# Editing a minibinder against a bacterial CopG family ribbon-helix-helix protein

The surface this binder covered ran along two helical stretches of the target and the loop between them. The helices offered nonpolar side chains bordered by charges, mostly basic early in the first stretch and acidic in the second, while the loop presented a tryptophan, a histidine and exposed backbone. The target was a bacterial ribbon-helix-helix protein of the CopG family, and the binder was a 94-residue minibinder with four helices.

Target sequence: MNVSIGERWETYVEALLKTGRYGSASEIVREGLRLVEEREAKLAALRETIDAAIAEDKWHTMEEVEAQLEADLDAWEAKAAKV

Starting binder: MSIKKKRKISKEFLKILREGIKKAKKILKKKGIDDNPENIARVLLSKNGDGDGDVDDFLVKLQNVLDAVAAAADDDDEDFLLKLKYYSKHAFQV

The two are predicted to dock like this:
Amino acid sequence: MNVSIGERWETYVEALLKTGRYGSASEIVREGLRLVEEREAKLAALRETIDAAIAEDKWHTMEEVEAQLEADLDAWEAKAAKV
Amino acid sequence: MSIKKKRKISKEFLKILREGIKKAKKILKKKGIDDNPENIARVLLSKNGDGDGDVDDFLVKLQNVLDAVAAAADDDDEDFLLKLKYYSKHAFQV
């Protein structure tokens, strides 16, 4: 497979190599692909949970969510103060 | 995780939800589709809902917040993480 990443990314890779933190352009590209793979897996998992929520059909307004989070934060603050 | 940090994360989380819901409602209105919670959720699942289409800000921002909480969480923070996860997928009642 032949890939052109363009001048912007080529310049960036050259700058990263000059830092000395990476041993080769290939190392930088492989690290980038690993991060993309991890991110794609997490996004897929999140989409699955939203699909499950559609089936569950339990919904809250943003006002309810904000109120509940504020109440929880107040309770957690009070708990931390007792310790 | 400190309570101050939890409050800051909570504000960012709510902002992400509000912006995502607002955008989804606009898309549904343009299509003449009812903006019930299921339809809002389905728009938020879609990567190809607008013209530029290649980045979905809502899911990425949401996952970034959840990752940050998970990385910083200790045993006492499990409830906080679980609450954020729950509301991230159930906050769409109009």

Every structure and outcome here was predicted by a model, with no experimental check. A script chose the edits, all in the binder, and each mutant was built on the running best and compared with it.

1. The way I see it, S10Y+H90Q was a non-event for predicted binding. Binder Ser10 had only grazed target Leu69 and Leu73, whereas tyrosine lay against both and hydrogen-bonded to target Glu70 and the Glu66 backbone. Binder Gln90 kept the backbone bond to target His60 but traded target Ala53 and Lys58 for Glu56. Binder Leu14 and Leu84 also lost target Leu69, so gains and losses may have cancelled.

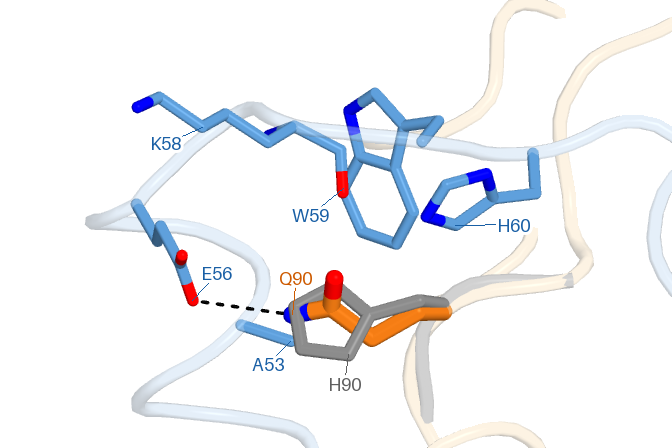
H90Q, with the old side chain in gray, the new one in orange, and target Ala53, Glu56, Lys58, Trp59 and His60 in blue. These views use one predicted model apiece and draw its polar contacts as dashes; only those that persist from model to model count as bonds in the text.

2. In this model, Y86N+Q93V appeared to leave the binder no better or worse at binding the target. Binder Tyr86 had touched and hydrogen-bonded to target His60, while the shorter asparagine found no lasting partner. Binder Val93 stayed against target Trp59, His60 and Thr61, with its backbone hydrogen bond moving from target His60 to Met62.

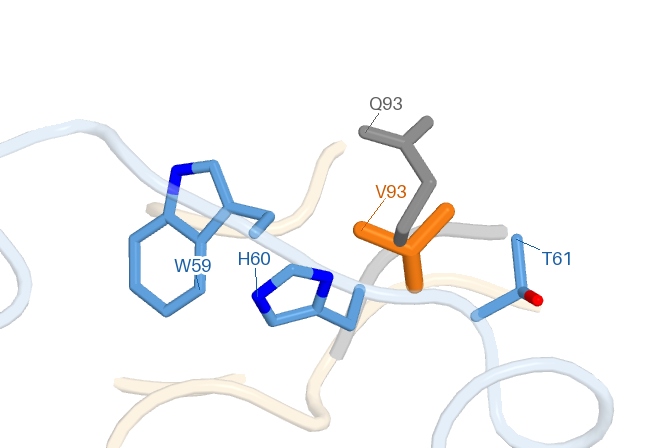
Q93V beside target Trp59, His60 and Thr61.

3. Flagging V60R+F92L+Q93E: as modelled, probably indistinguishable from the running best. Binder Arg60 replaced valine's contacts with target Arg39 and Leu43 with a positive charge near that same arginine. Binder Leu92 still met target Trp59, and binder Glu93 let go of target Trp59 and His60 but kept Thr61 and bonded to the Met62 backbone. The starting design remained the running best.

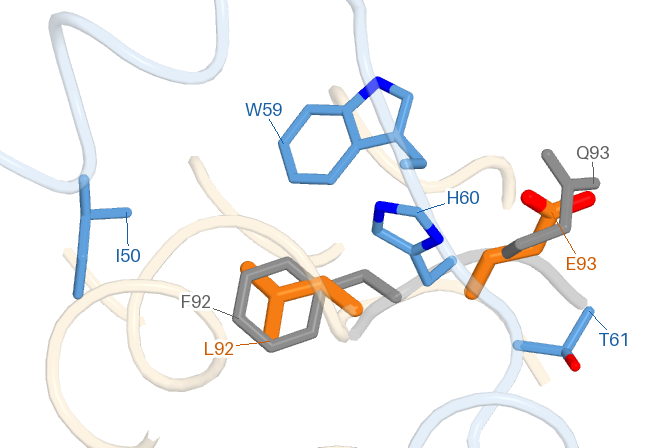
Q93E and F92L with target Ile50, Trp59, His60 and Thr61.

4. As I read it, I3M+Q63L was a gain for predicted binding. In helix 1, binder Met3 covered target Leu73, Trp76 and Glu77, as isoleucine had. In helix 3, binder Leu63 kept target Lys42 and added Leu43. That nonpolar pairing was a plausible source of the gain, but neither edit was tested alone. Both were carried forward.

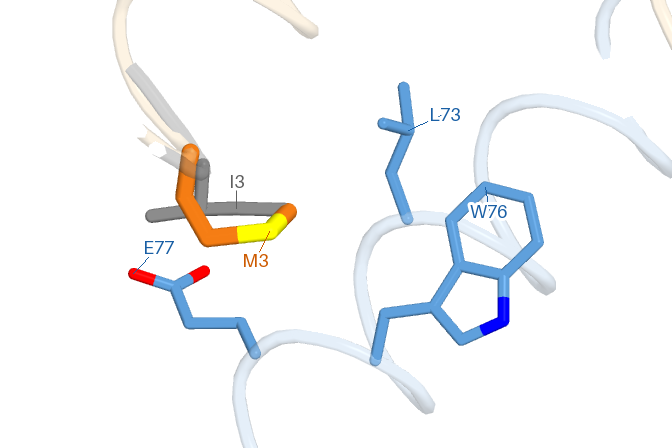
I3M next to target Leu73, Trp76 and Glu77.

5. In this model, V60P appeared to leave the binder better at binding the target. Valine and proline alike only skimmed target Arg39 and Leu43, so direct contact explained little. Nearby, however, binder Leu63 now reached target Arg39, and binder Asn64 hydrogen-bonded to it. Proline restricts the backbone and may have settled helix 3 into a more useful position. The edit was kept.

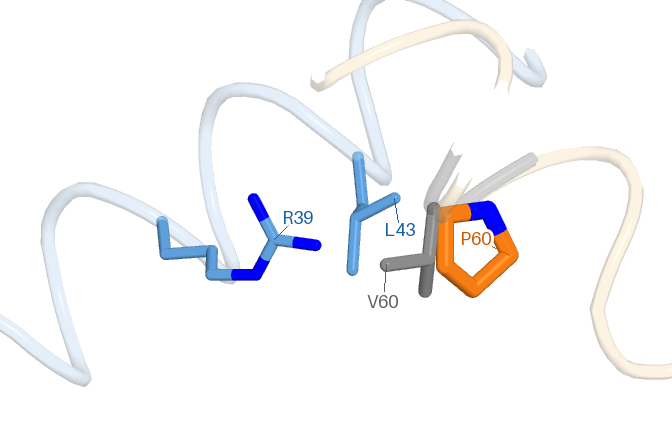
V60P near target Arg39 and Leu43.

6. Flagging Q93K: its predicted binding was probably level with the running best. Like glutamine, binder Lys93 rested on target Trp59, His60 and Thr61 and kept the backbone hydrogen bond to His60. That bond uses no side-chain atoms, which may be why the new charge mattered little.

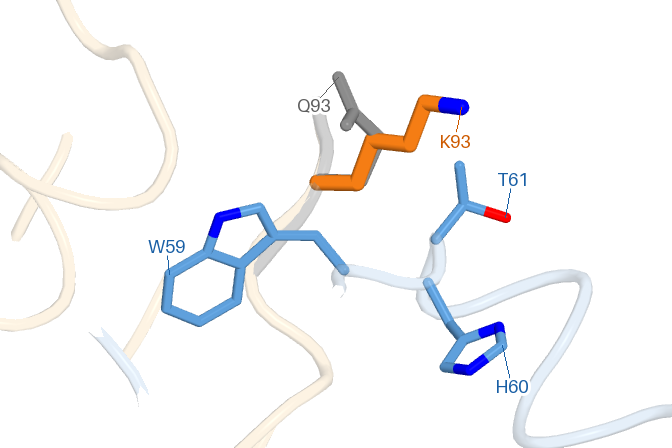
Q93K alongside target Trp59, His60 and Thr61.

7. The way I see it, E38A+A41V+K85R was a gain for modelled binding. In helix 2, binder Ala41 had touched only target Ile54, while valine also reached Ile50 and Trp59. Binder Ala38 retained target Ile54, and binder position 85 had no stable target contact before or after. I suspect valine filled a nonpolar gap, though its effect was not isolated. All three edits joined the running best.

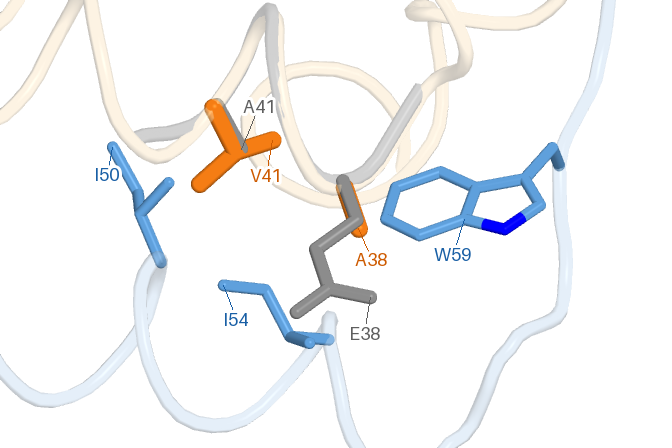
A41V and E38A with target Ile50, Ile54 and Trp59.

8. In this model, P37Y+V41M+Y86L appeared to leave the binder far worse at binding the target. The mutant could not be placed reliably, so its contacts were unknown. Binder Pro37 and Val41 had both sat against target Trp59, and enlarging them may have overcrowded that spot. Binder Leu86 also lacked tyrosine's hydroxyl for bonding to target His60, although mutant 2 had tolerated that loss.

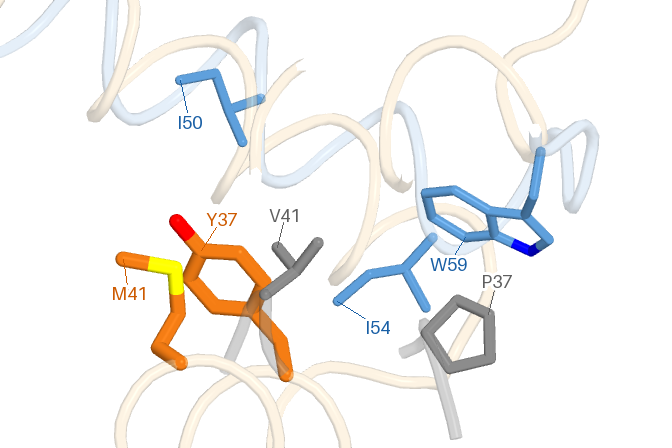
V41M and P37Y, laid onto the earlier design's pose, with target Ile50, Ile54 and Trp59.

9. Flagging D79L+Y86R: probably indistinguishable from the running best in predicted binding. Binder Leu79 leaned on target Trp76 as aspartate had. Binder Arg86 gave up target His60, while neighboring binder Tyr87 picked up target Leu69 and a hydrogen bond to Asp72. The tyrosine at binder position 86 again looked dispensable.

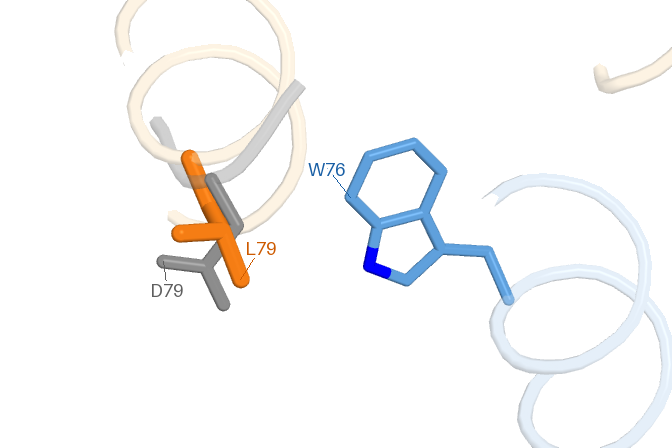
D79L beside target Trp76.

10. To my eye, R7V+L62F was a large loss for predicted binding. Binder Arg7 had formed salt bridges with target Glu70, Asp74 and Glu77 and lain across Leu73. The short, uncharged valine lost the bridges and hardly reached that leucine. Binder position 62 also switched from target Leu46 to Ile50. Losing the charge pairing seemed the likelier cause, but phenylalanine's bulk could have contributed.

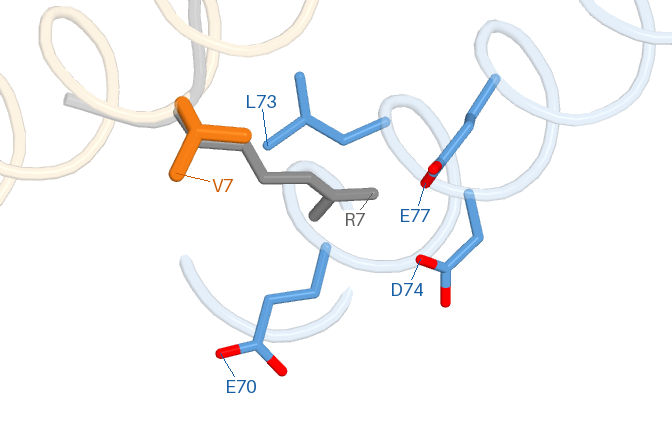
R7V with target Glu70, Leu73, Asp74 and Glu77.

11. In this model, M3I+L63Q appeared to leave binding no better or worse, despite undoing mutant 4. Binder Ile3 lost target Trp76, but binder Gln63 matched leucine's reach over target Arg39, Lys42, Leu43 and Leu46. Originally, glutamine had met only target Lys42, so the edits adopted since may have made the earlier pair less necessary. Binder Met3 and Leu63 stayed.

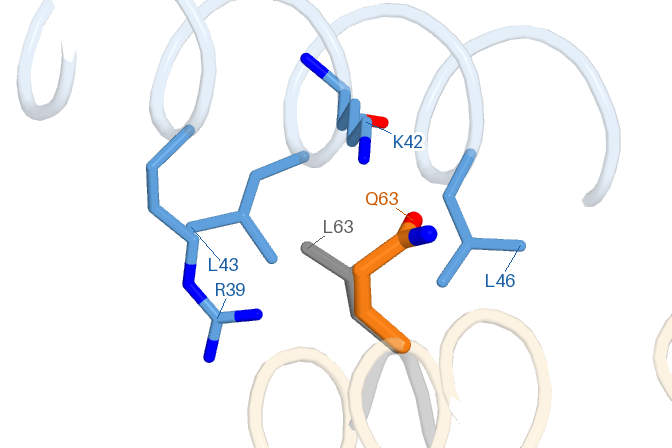
L63Q among target Arg39, Lys42, Leu43 and Leu46.

12. Flagging L17F+L62I: as computed, probably on a par with the running best. Both new side chains were nonpolar and kept the old partners, target Met62 for binder Phe17 and target Leu46 for binder Ile62. Contacts shuffled elsewhere, including binder Lys83 easing away from target Asp72 and Trp76, with no evident net effect.

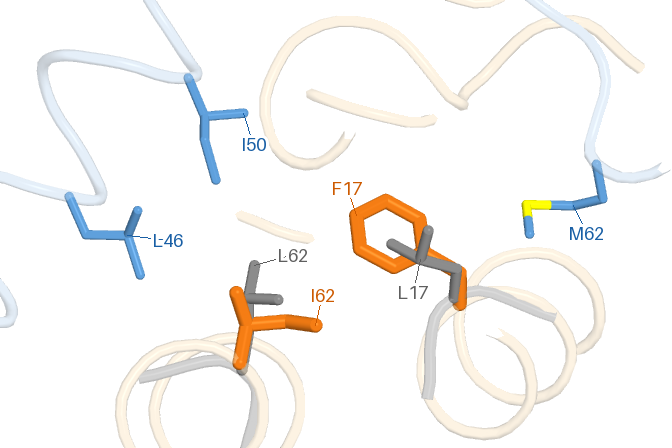
L62I and L17F with target Leu46, Ile50 and Met62.

13. The way I see it, F80Y+H90W was a loss for predicted binding. Binder Tyr80 remained on target Trp76. Binder Trp90 kept its bonds to the target loop's backbone and added contact with target Ala53 and Trp59, but lost histidine's hydrogen bond to target Glu56. That loss, the larger ring or the added hydroxyl on binder Tyr80 might have outweighed the wider contact.

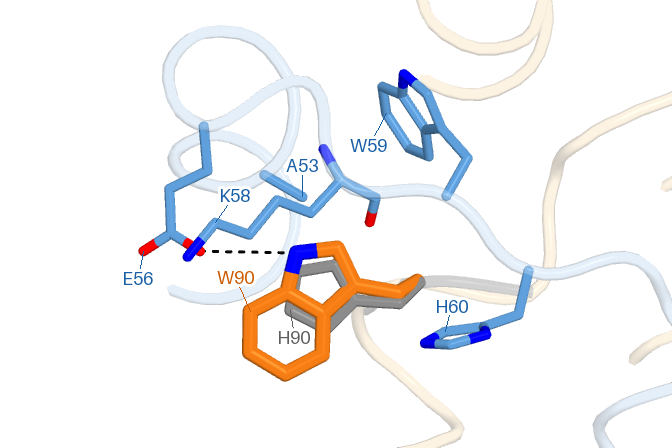
H90W with target Ala53, Glu56, Lys58, Trp59 and His60.

14. In this model, K47Q+L62I+K89Y appeared to leave the binder worse at binding the target. Binder Gln47 removed a like charge beside target Arg47 and settled against it. Binder Ile62 kept target Leu46, and binder Tyr89 touched target Thr49 and Ile50 as lysine had. These contacts did not explain the drop, though mutant 12 made L62I a less likely culprit.

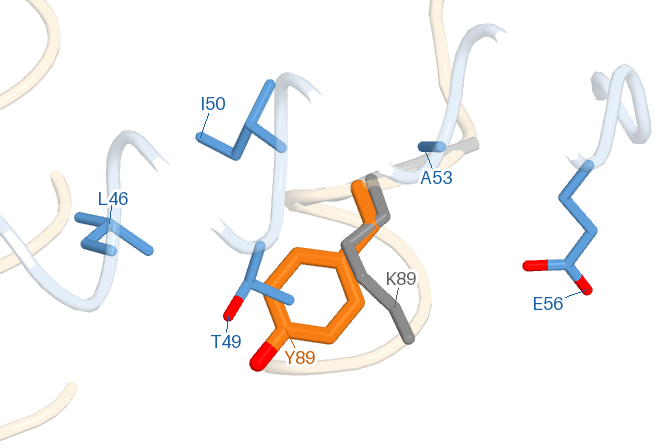
K89Y near target Leu46, Thr49, Ile50, Ala53 and Glu56.

15. Flagging F92L: by prediction, probably looser than the running best. Leucine still touched target Trp59, but binder residues 92 and 93 both lost their backbone hydrogen bonds to target His60. The aromatic ring may have held the binder's tail in line with the loop. Mutant 3 had tolerated this edit in a different background, where the tail bonded to target Met62 instead.

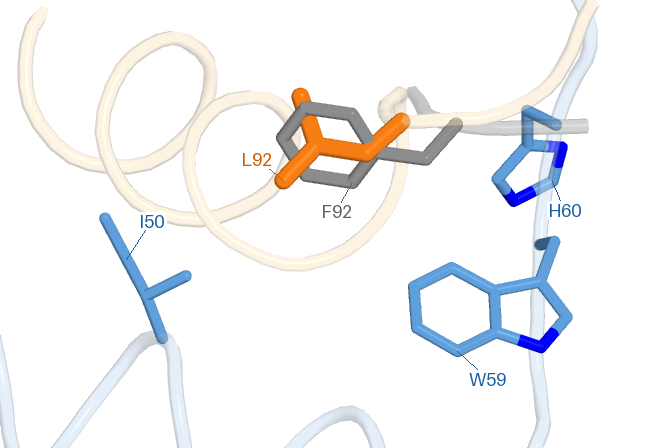
F92L beside target Ile50, Trp59 and His60.

16. As I read it, K47E was a non-event for predicted binding. Binder Lys47 had put a positive charge near target Arg47, and glutamate turned that into a salt bridge. A charge pair on a loop may earn little when water competes for both partners. The lysine stayed.

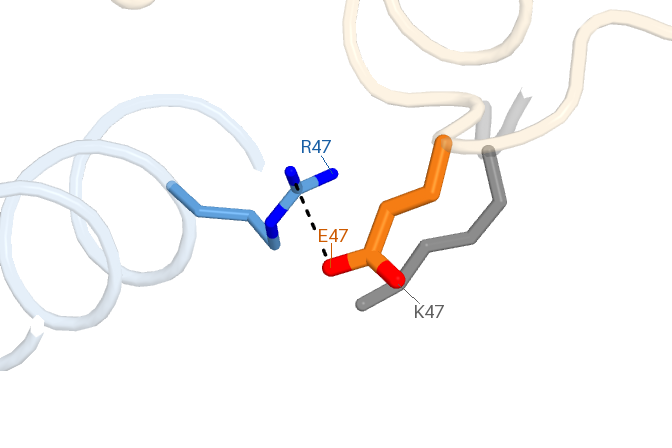
K47E next to target Arg47.

17. In this model, D79E appeared to make no difference to binding. The longer binder Glu79 kept contact with target Trp76 and added a hydrogen bond to it, while binder Lys83 lost touch with the same residue. It may have been an even trade.

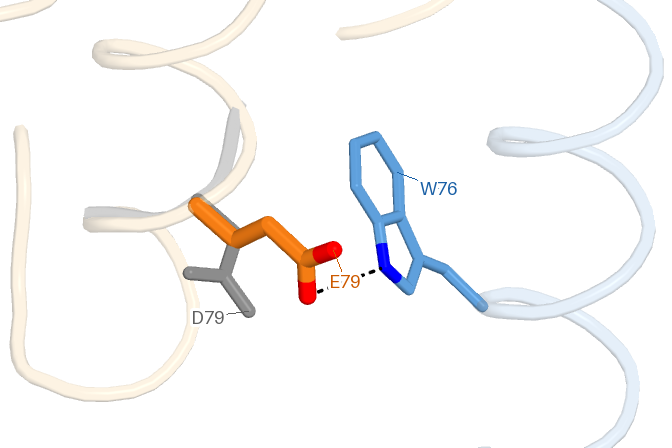
D79E alongside target Trp76.

18. Flagging L59Y+Q93F: as modelled, probably far looser than the running best. Binder Phe93 preserved glutamine's contacts and backbone bond. Binder Tyr59 kept target Leu46 but moved from target Arg47 to Ile50, and binder Leu45 lost both target Asp51 and its backbone hydrogen bond to target Arg47. I suspect the larger tyrosine disturbed this patch, but the edits were not separated.

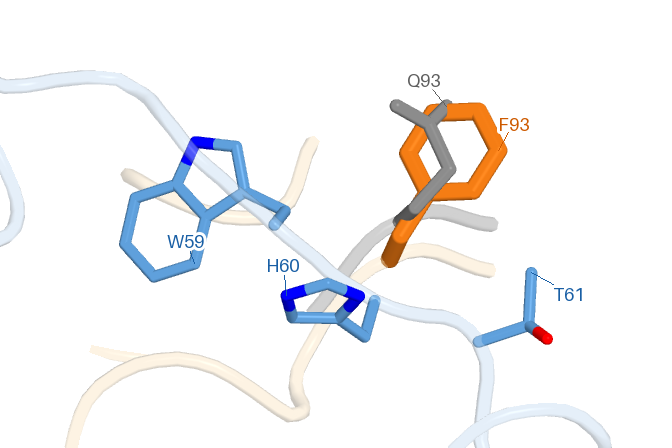
Q93F with target Trp59, His60 and Thr61.

19. The way I see it, Q93T was a loss for predicted binding. Binder Thr93 kept target His60 and Thr61 but left Trp59, and binder residues 92 and 93 lost their backbone bonds to target His60. Every tolerated replacement here (valine, glutamate and lysine) had a backbone bond to target His60 or Met62, so having neither probably mattered.

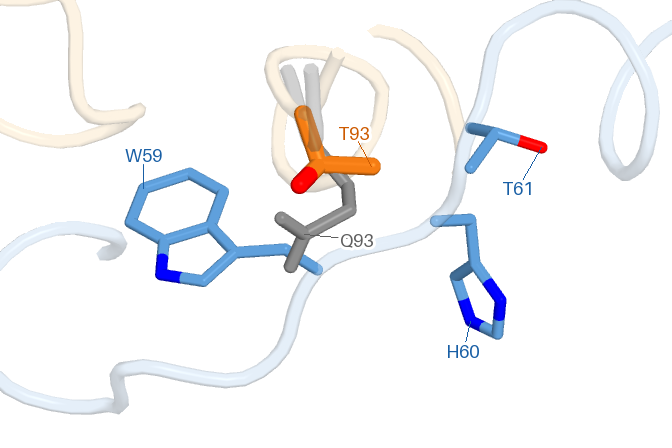
Q93T near target Trp59, His60 and Thr61.

The best design overall was mutant 7, carrying I3M+E38A+A41V+V60P+Q63L+K85R. It was predicted to bind far better than the starting design, and its interface was modelled with confidence.

Final binder: MSMKKKRKISKEFLKILREGIKKAKKILKKKGIDDNPANIVRVLLSKNGDGDGDVDDFLPKLLNVLDAVAAAADDDDEDFLLKLRYYSKHAFQV

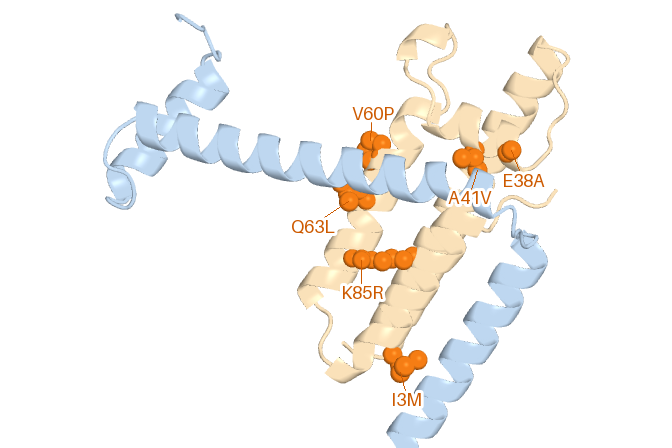
The final complex, with the target in pale blue, the binder in pale orange and the side chains that differ from the start as orange spheres.

Along the target's first helical stretch, the predictions favored modestly sized nonpolar side chains: binder Val41 against target Ile50, Ile54 and the loop's Trp59, and binder Leu59 and Leu62 against target Leu46. They also favored proline at binder position 60, and in the later background position 63 could be leucine or glutamine. Mutants with aromatic rings at binder positions 37, 59 or 62, or methionine at 41, fared far worse, though each included other edits.

Along the second stretch, the favored design paired binder Arg7 with target Glu70, Asp74 and Glu77, and covered target Met62, Leu69, Leu73 and Trp76 with nonpolar residues from binder helices 1 and 4. Binder positions 47, 79 and 86 looked permissive, and a new salt bridge at 47 or hydrogen bond at 79 brought no predicted gain.

At the target's loop, the predictions favored backbone pairing with target His60, supplied by binder His90, Phe92 and Gln93, with lysine serving equally at 93. They suggested caution with large rings at binder positions 89 and 90, and weighed against any edit that left the binder's tail without a backbone bond to the target.